Engineer: The target is a MarR family transcriptional regulator from Martelella.

Target sequence: MSAAAVTLFDKPAVAAPRSALTAAQREALRHVHTYRRHRNTLTGGWYLGPKFFKRATIAALVREGLVRREKNTIAGKDYRLELTMAGIMALEKLEKPDAR

Starting nanobody, numbered sequentially along the chain: QVQLVESGGGLVQAGDSLRLSCAASGRTDDIMFLGWFRQAPGKERERVASILPRRNITDYADSVKGRFTISRDNAKRTLYLQMNTLKPEDTAVYYCAAIDYSNRSYWGQGTQVTVSS

Structure prediction before any mutation:
């Protein structure tokens, strides 16, 4: 079987997110999903619901393809983060116990 | 541990509809991802439509949005692909695939869909 169609699933951040992501990155990933209110700050960090995450934490999730910025055209400055398919898959693994 | 068997392929005319089925057996309660892929002659296999069962989230390739619909019947352990307004460029072998939470892939043998002009 060609590996090209499934390379999304072979990324370390998707295959083994607990080891491939830092604790802050894992928490940010969950907060993108959990909270509807996202606010980008002037330093590039984000409030995701009640909690602040540094720019570097969010940038890593974007670089790994787990999160993308969604340009929200609703009345001004409210940009959102959104989980990609890969991001949702990574989150699913973090939420489910190891199947061992 | 998961077996997938596709059916429903065939030769149809452009504009026709066709429904593919993928019957799943084995340990299906550990599946994180279900999807339809296709491979035309001389091309790489591409994802057509997918669903994440736990959250019931679907995603489609741009080339099929609005024409194809992925769905499933949990009681029958069957994944479907409803293909409407078929075009010659949809001609391919269509594969059902699953990924479990341990990141193992399972693939069916494929079913041929041929759309003539």
């Amino acid at each position: 079987m060609s590996a090209a169609a499934v390379t999304l699933f072979d990324k370390p951040a998707v295959a083994a997110p607990r080891s491939a992501l830092t604790a802050a990155q894992r928490e940010a990933l969950r907060h993108v999903h959990t909270y509807r209110r996202h606010r980008n700050t002037l330093t590039g960090g984000w409030y995701l619901g009640p909690k602040f995450f540094k720019r570097a934490t969010i940038a890593a999730l974007v670089r790994e393809g787990l999160v993308r910025r969604e340009k929200n055209t609703i009345a001004g400055k409210d940009y959102r983060l959104e989980l990609t398919m890969a991001g949702i898959m990574a989150l699913e693994k973090l939420e489910k116990p190891d199947a061992r | 541990q998961v077996q997938l068997v596709e059916s429903g392929g065939g030769l149809v005319q452009a504009g026709d509809s066709l429904r593919l089925s993928c019957a799943a057996s084995g340990r299906t309660d550990d599946i994180m991802f279900l999807g339809w892929f296709r491979q035309a002659p001389g091309k790489e296999r591409e994802r057509v439509a997918s669903i994440l069962p736990r959250r019931n989230i679907t995603d489609y390739a741009d080339s099929v949005k609005g024409r194809f619909t992925i769905s499933r019947d949990n009681a029958k352990r069957t994944l479907y692909l409803q293909m409407n307004t078929l075009k010659p460029e949809d001609t391919a072998v269509y594969y059902c695939a699953a990924i479990d939470y341990s990141n193992r892939s399972y693939w069916g043998q494929g079913t041929q869909v041929t759309v003539s002009s």

Analyst: Every structure and binding effect here is computed, not measured.

Engineer: The first round is Ser102→Ile in the binder's CDR3, where the serine grazes the target's Lys93 and Ala99. Is binding up, down or flat?

Analyst: Up, as predicted, so this becomes the incumbent. The isoleucine makes no lasting target contact, and the binder's Met32 and Arg54 lose their packing and salt bridge, respectively, with the target's Glu92. The contacts don't explain the gain.

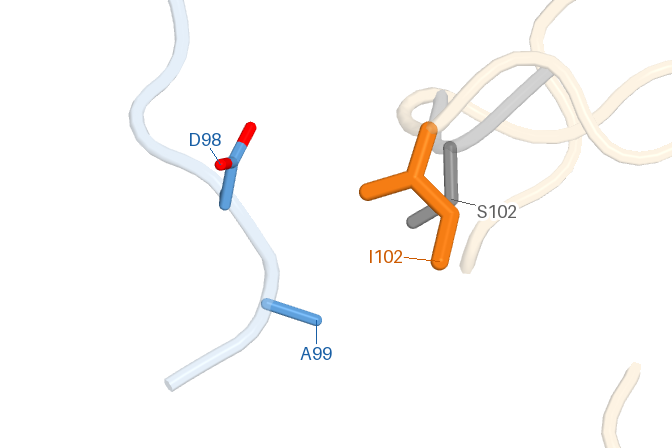
Ser102→Ile near the target's Asp98 and Ala99, with the old side chain gray, the new one orange and target residues blue. These views use one predicted model apiece and draw its polar contacts as dashes; a bond that most other predictions lack is treated as absent in the text.

Engineer: What would Met32→Leu/Ile99→Leu do? Met32 in CDR1 rests on the target's Met89 and Lys93, and Ile99 in CDR3 on its Phe9.

Analyst: Probably strengthen binding, and both carry forward. Leu32 adds the target's Glu92 to those contacts, while Leu99 stays on Phe9. Leucine may fit these surfaces more snugly, though this round can't divide the credit.

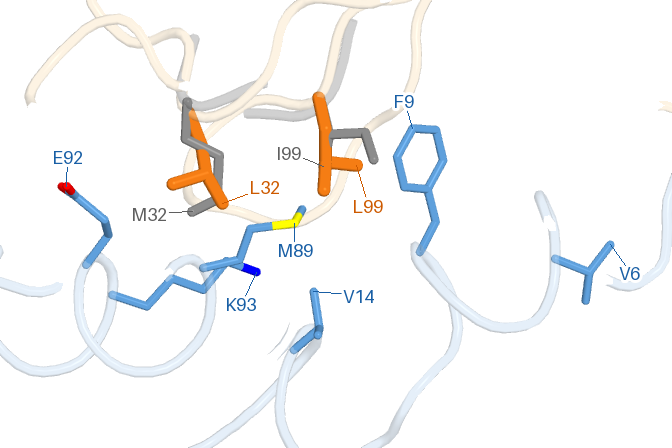
Met32→Leu/Ile99→Leu with the target's Phe9, Met89, Glu92 and Lys93.

Engineer: Asp59 in CDR2 lies against the target's Met85. In CDR3, Tyr101 hydrogen-bonds to its Glu92 and packs against Lys93 and Lys96, and Ser105 touches its Phe9. Would Asp59→Tyr/Tyr101→Met/Ser105→Gly leave binding unaffected?

Analyst: No, predicted binding drops sharply, and the incumbent stays. No reliable bound arrangement emerges. Losing the tyrosine's hydroxyl and ring is one plausible cause among three.

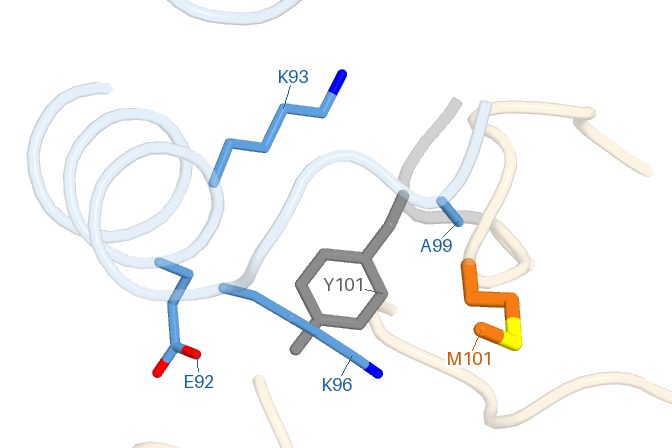
Tyr101→Met laid onto the incumbent's pose, with the target's Glu92, Lys93 and Lys96.

Engineer: What would you expect from Asp29→Glu/Leu52→Ser/Asp59→Pro? Asp29 in CDR1 has no stable contact. In CDR2, Leu52 covers the target's Met85, Ile88 and Met89, and Asp59 touches Met85.

Analyst: Expect much weaker binding, so these are dropped. The complex can't be modelled with confidence. Serine may leave that hydrophobic patch poorly covered, and proline could distort the backbone.

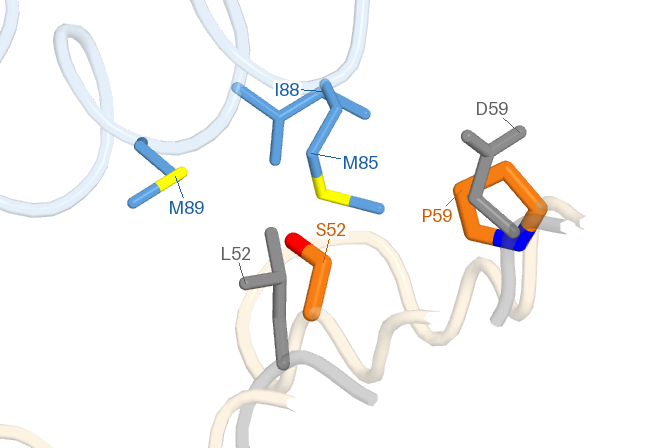
Leu52→Ser/Asp59→Pro laid onto the incumbent's pose, with the target's Met85, Ile88 and Met89.

Engineer: Ile57 in CDR2 packs against the target's Ile88. How does Ile57→Phe compare with the incumbent?

Analyst: It outperforms it in predicted affinity and is kept. The ring reaches the target's Met85 as well as Ile88, probably burying more of the helix's nonpolar face.

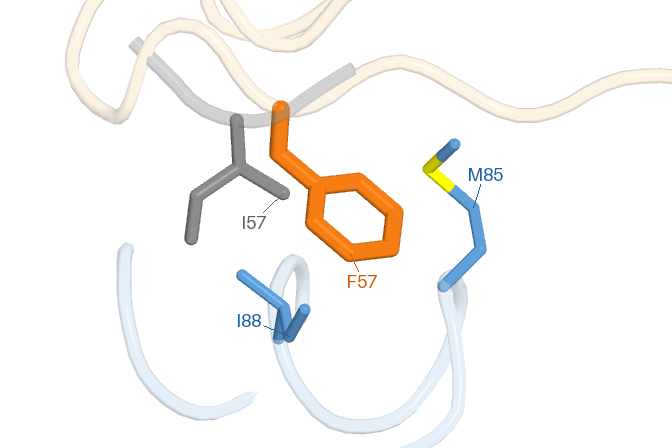
Ile57→Phe with the target's Met85 and Ile88.

Engineer: Phe33 in CDR1 sits against the target's Leu8, Phe9 and Met89. Up, down or flat for Phe33→Trp?

Analyst: Down in the prediction, so it isn't kept. Tryptophan holds the same partners, but the binder shifts. Its Ser50 meets the target's Met85, while its Phe37, Ser105 and Trp107 all lose the target's Phe9. The larger ring may lack room among its present neighbors.

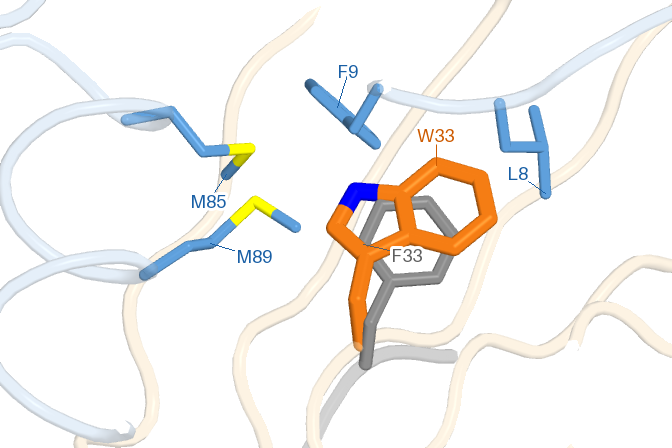
Phe33→Trp with the target's Leu8, Phe9, Met85 and Met89.

Engineer: What would Leu32→Gly/Tyr101→Met/Ser105→Arg do? Leu32 touches the target's Met89, Glu92 and Lys93. Tyr101 hydrogen-bonds to its Glu92 and leans on Lys96, and Ser105 meets its Phe9.

Analyst: Probably weaken binding greatly, and the incumbent stands. Gly32 only brushes Glu92, and Met101 packs there without the hydrogen bond or the Lys96 contact. Arg105 gains a salt bridge to the target's Asp10, but that apparently can't offset the losses.

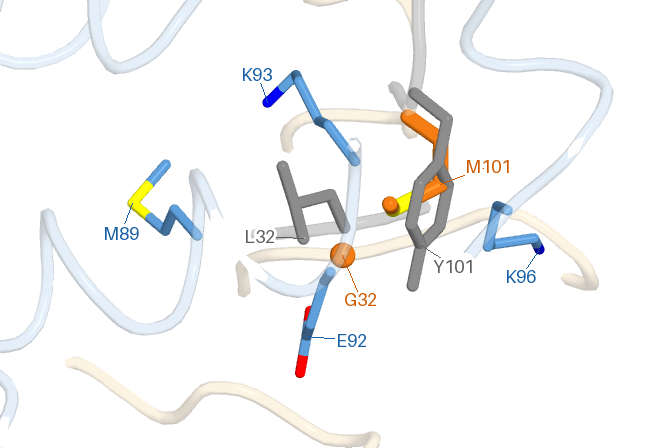
Tyr101→Met/Leu32→Gly with the target's Met89, Glu92, Lys93 and Lys96.

Engineer: Leu32 has those same partners. Arg55 in CDR2 hydrogen-bonds to the target's His33 and forms salt bridges with its Glu92 and Glu95. Is binding indifferent to Leu32→Met/Arg55→Lys?

Analyst: No, computed binding falls, and neither is kept. Met32 preserves leucine's contacts. Lys55 picks up the target's Ile88 and keeps the Glu95 bridge, but loses the hydrogen bond and the Glu92 bridge. The binder's Arg54 also comes near the target's like-charged Lys96. Either mutation could be responsible.

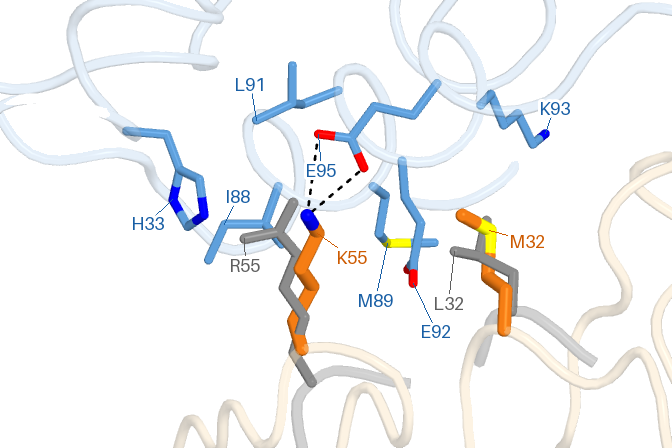
Arg55→Lys/Leu32→Met with the target's His33, Ile88, Met89, Glu92, Lys93 and Glu95.

Engineer: And what would you expect from Leu32→Met alone, replacing the leucine on the target's Met89, Glu92 and Lys93?

Analyst: Expect weaker binding, so leucine stays. Met32 loses Glu92, and the binder's Arg54 loses its salt bridge to that residue. Leucine seems to suit this setting better, so the previous drop need not come from the lysine.

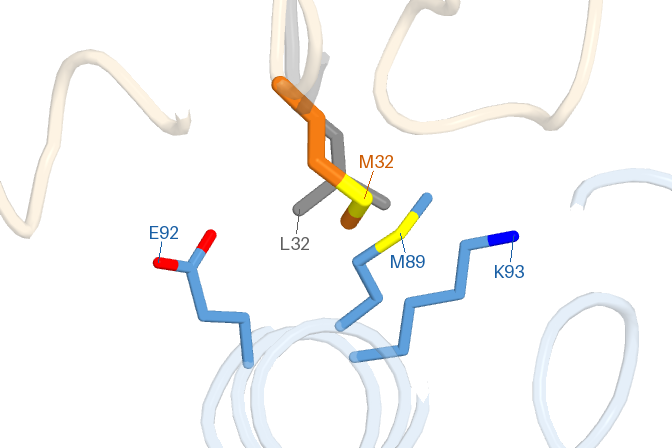
Leu32→Met with the target's Met89, Glu92 and Lys93.

Engineer: Ser50 in CDR2 skims the target's Met85, and Leu99 rests on its Phe9. How does Ser50→Glu/Leu99→Ile compare?

Analyst: It falls far short of the incumbent in the prediction and is discarded. Glu50 presses on Met85 and Ile99 adds the target's Met89, but the binder moves, losing contacts from its Phe33, Phe37 and Asp59. A carboxylate against a hydrophobic patch is the likelier culprit, since isoleucine at 99 has been accommodated before.

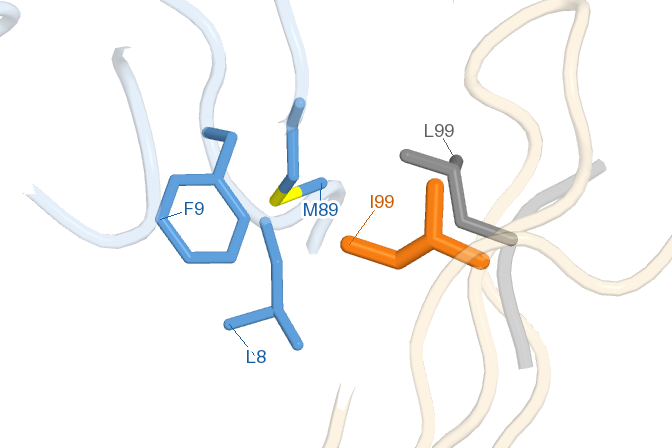
Leu99→Ile with the target's Leu8, Phe9 and Met89.

Engineer: Up, down or flat for Leu32→Met/Phe33→Trp/Leu52→Val? On the target, Leu32 touches Met89, Glu92 and Lys93; Phe33 touches Leu8, Phe9 and Met89; and Leu52 touches Met85, Ile88 and Met89.

Analyst: Up, by prediction, and all three join the incumbent. Met32 holds leucine's partners, Trp33 adds the target's Met85, and Val52 trades its Met89 for Glu92. The binder's Arg55 and Phe57 also reach the target's Leu91 and Thr84, respectively. The first two mutations each hurt alone, so context matters: the smaller valine may make room for tryptophan.

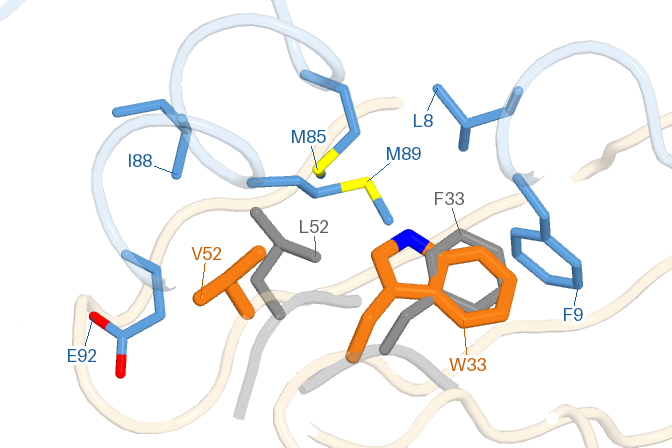
Phe33→Trp/Leu52→Val with the target's Leu8, Phe9, Met85, Ile88, Met89 and Glu92.

Engineer: Arg54 in CDR2 forms a salt bridge with the target's Glu92 and lies along its Lys96. Leu99 and Ser105 touch its Phe9. What would Arg54→Lys/Leu99→Ile/Ser105→His do?

Analyst: Probably next to nothing, so the incumbent remains. Lys54 touches Glu92 without the bridge, Ile99 adds the target's Met89, and His105 swaps Phe9 for a hydrogen bond to its Asp10. Gains and losses may cancel.

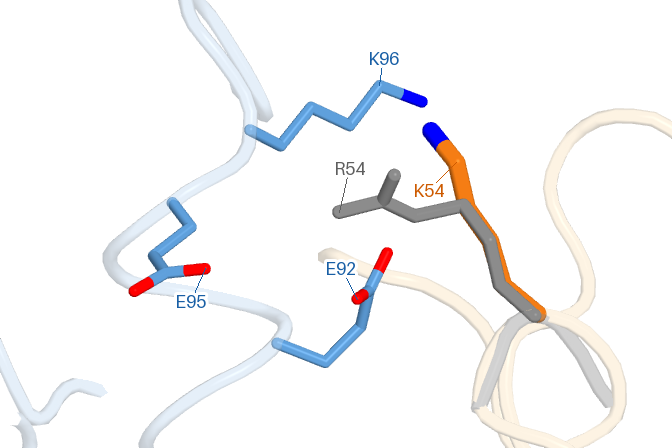
Arg54→Lys with the target's Glu92, Glu95 and Lys96.

Engineer: Would Arg55→Lys/Thr58→Ala/Ile102→Ser leave binding unchanged? Arg55 pairs with the target's Glu92 and Glu95 and packs against its Leu91. Thr58 in CDR2 grazes its Met85, and Ile102 its Asp98.

Analyst: No, predicted binding rises, and all three are kept. This time Lys55 holds both salt bridges while lying against the target's His33, Ile88 and Leu91. Ala58 still only grazes Met85, and Ser102 has no steady partner. The lysine's extra packing may help, though it isn't isolated, and isoleucine at 102 is evidently dispensable here.

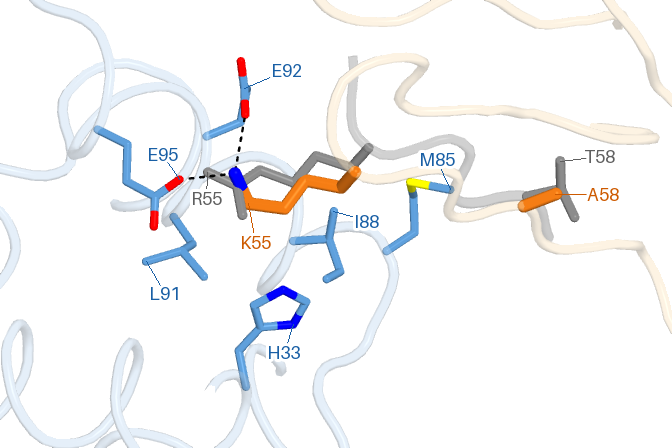
Arg55→Lys/Thr58→Ala with the target's His33, Met85, Ile88, Leu91, Glu92 and Glu95.

Engineer: What would you expect from Asp100→Asn/Ser102→Thr/Ser105→Arg in CDR3? Asp100 brushes the target's Lys93, Ser102 has no firm contact, and Ser105 touches the target's Phe9.

Analyst: Expect roughly unchanged binding, with no new incumbent. Asn100 and Thr102 remain peripheral. Arg105 keeps Phe9 and bridges to the target's Asp10, but that pairing may be too exposed to water to add much.

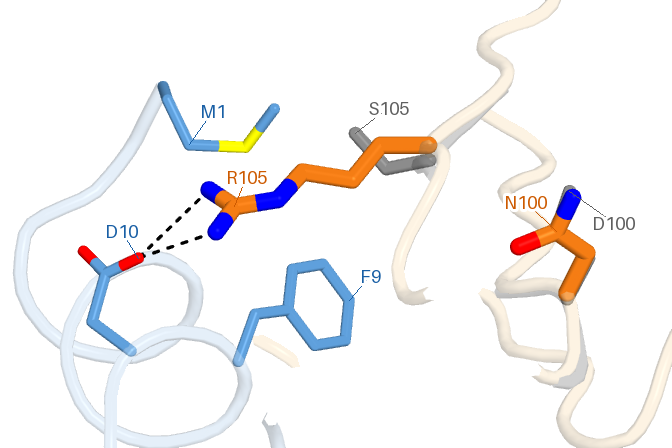
Ser105→Arg/Asp100→Asn with the target's Met1, Phe9 and Asp10.

Engineer: Asn103 in CDR3 hydrogen-bonds to the target's Lys93 and Phe9 backbone, and rests on its Ala15. The binder's Asp30 in CDR1 and Ser102 have no stable contacts. How does Asp30→Arg/Ser102→His/Asn103→Gly compare?

Analyst: It falls far short in predicted affinity and is set aside. No convincing pose is found. Glycine removes an amide that links two distant parts of the target's chain, which makes it the leading suspect.

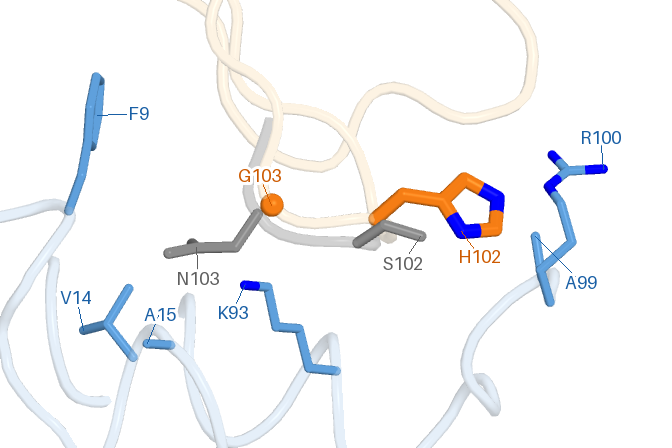
Asn103→Gly/Ser102→His laid onto the incumbent's pose, with the target's Phe9, Val14, Ala15 and Lys93.

Engineer: Up, down or flat for Arg27→Gln/Tyr101→Glu/Ser102→Asp? Arg27 in CDR1 and Ser102 lack steady partners. Tyr101 hydrogen-bonds to the target's Glu92 and packs against its Lys93 and Lys96.

Analyst: Far down in the prediction, so the incumbent holds. Glu101 gains a salt bridge to Lys96 and a backbone hydrogen bond to Lys93, but loses Glu92. The binder's Arg47, Lys55 and Asn103 lose packing too, while Gln27 and Asp102 find no partners. A charge pair probably can't replace the tyrosine's broad contact.

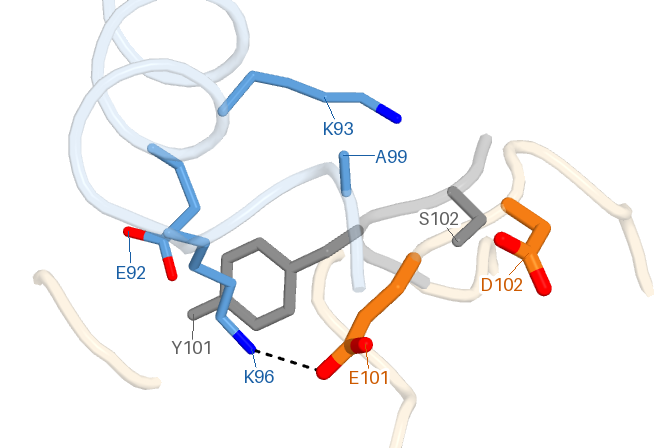
Tyr101→Glu/Ser102→Asp with the target's Glu92, Lys93 and Lys96.

Engineer: What would Val52→Asp/Ala58→Asp/Asn103→Asp do? Val52 touches the target's Ile88 and Glu92, Ala58 skims its Met85, and Asn103 bonds to its Lys93 and Phe9 backbone.

Analyst: Probably weaken binding severely, and none is kept. The prediction yields no trustworthy complex. Asp52 would put negative charge beside Ile88 and Glu92, and Asp103 lacks asparagine's side-chain hydrogen-bond donor. Any of the three could contribute.

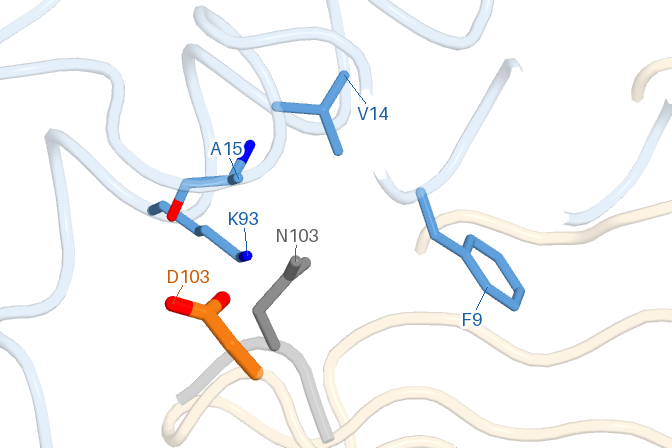
Asn103→Asp laid onto the incumbent's pose, with the target's Phe9, Val14, Ala15 and Lys93.

Engineer: Which design is best overall?

Analyst: The incumbent from round thirteen, confidently modelled and predicted to bind far better than the start. Its net mutations are Phe33→Trp/Leu52→Val/Arg55→Lys/Ile57→Phe/Thr58→Ala/Ile99→Leu.

Final sequence: QVQLVESGGGLVQAGDSLRLSCAASGRTDDIMWLGWFRQAPGKERERVASIVPRKNFADYADSVKGRFTISRDNAKRTLYLQMNTLKPEDTAVYYCAALDYSNRSYWGQGTQVTVSS

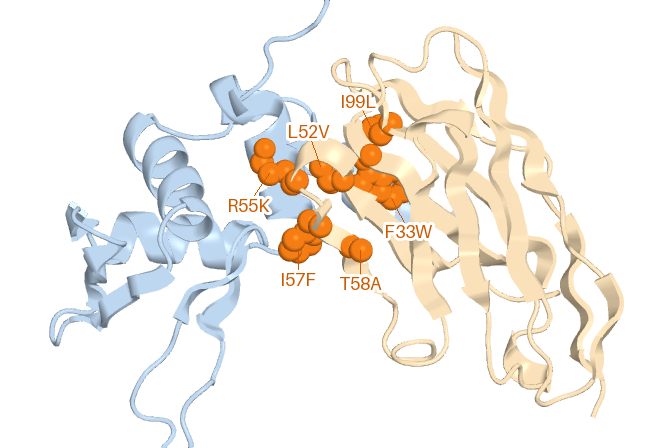
The final complex, with the target pale blue, the binder pale orange and side chains that differ from the start as orange spheres.

Engineer: So what does this target want from a binder?

Analyst: The predictions favor hydrophobic cover for the target's Leu8, Phe9, Met85, Ile88 and Met89. That means aromatics at binder positions 33 and 57 and aliphatic side chains at 32, 52 and 99, with sizes matched: Trp33 is favored only alongside Val52 and Met32. The framework's Phe37, Arg47 and Trp107 add packing on the target's N-terminal stretch.

They also favor positive side chains at binder positions 54 and 55, facing the target's Glu92 and Glu95, with Tyr101 lying along its Glu92, Lys93 and Lys96, and Asn103 linking its Phe9 backbone to Lys93. Binder positions 102 and 105 look more permissive, and reaching the target's Asp10 brings no evident gain.

The changes to avoid are replacing the binder's Tyr101, Asn103 or Asp59, putting glycine at 32, and placing acidic or small polar replacements at 50 or 52. Each appears only in variants predicted to bind far worse, though always alongside other mutations.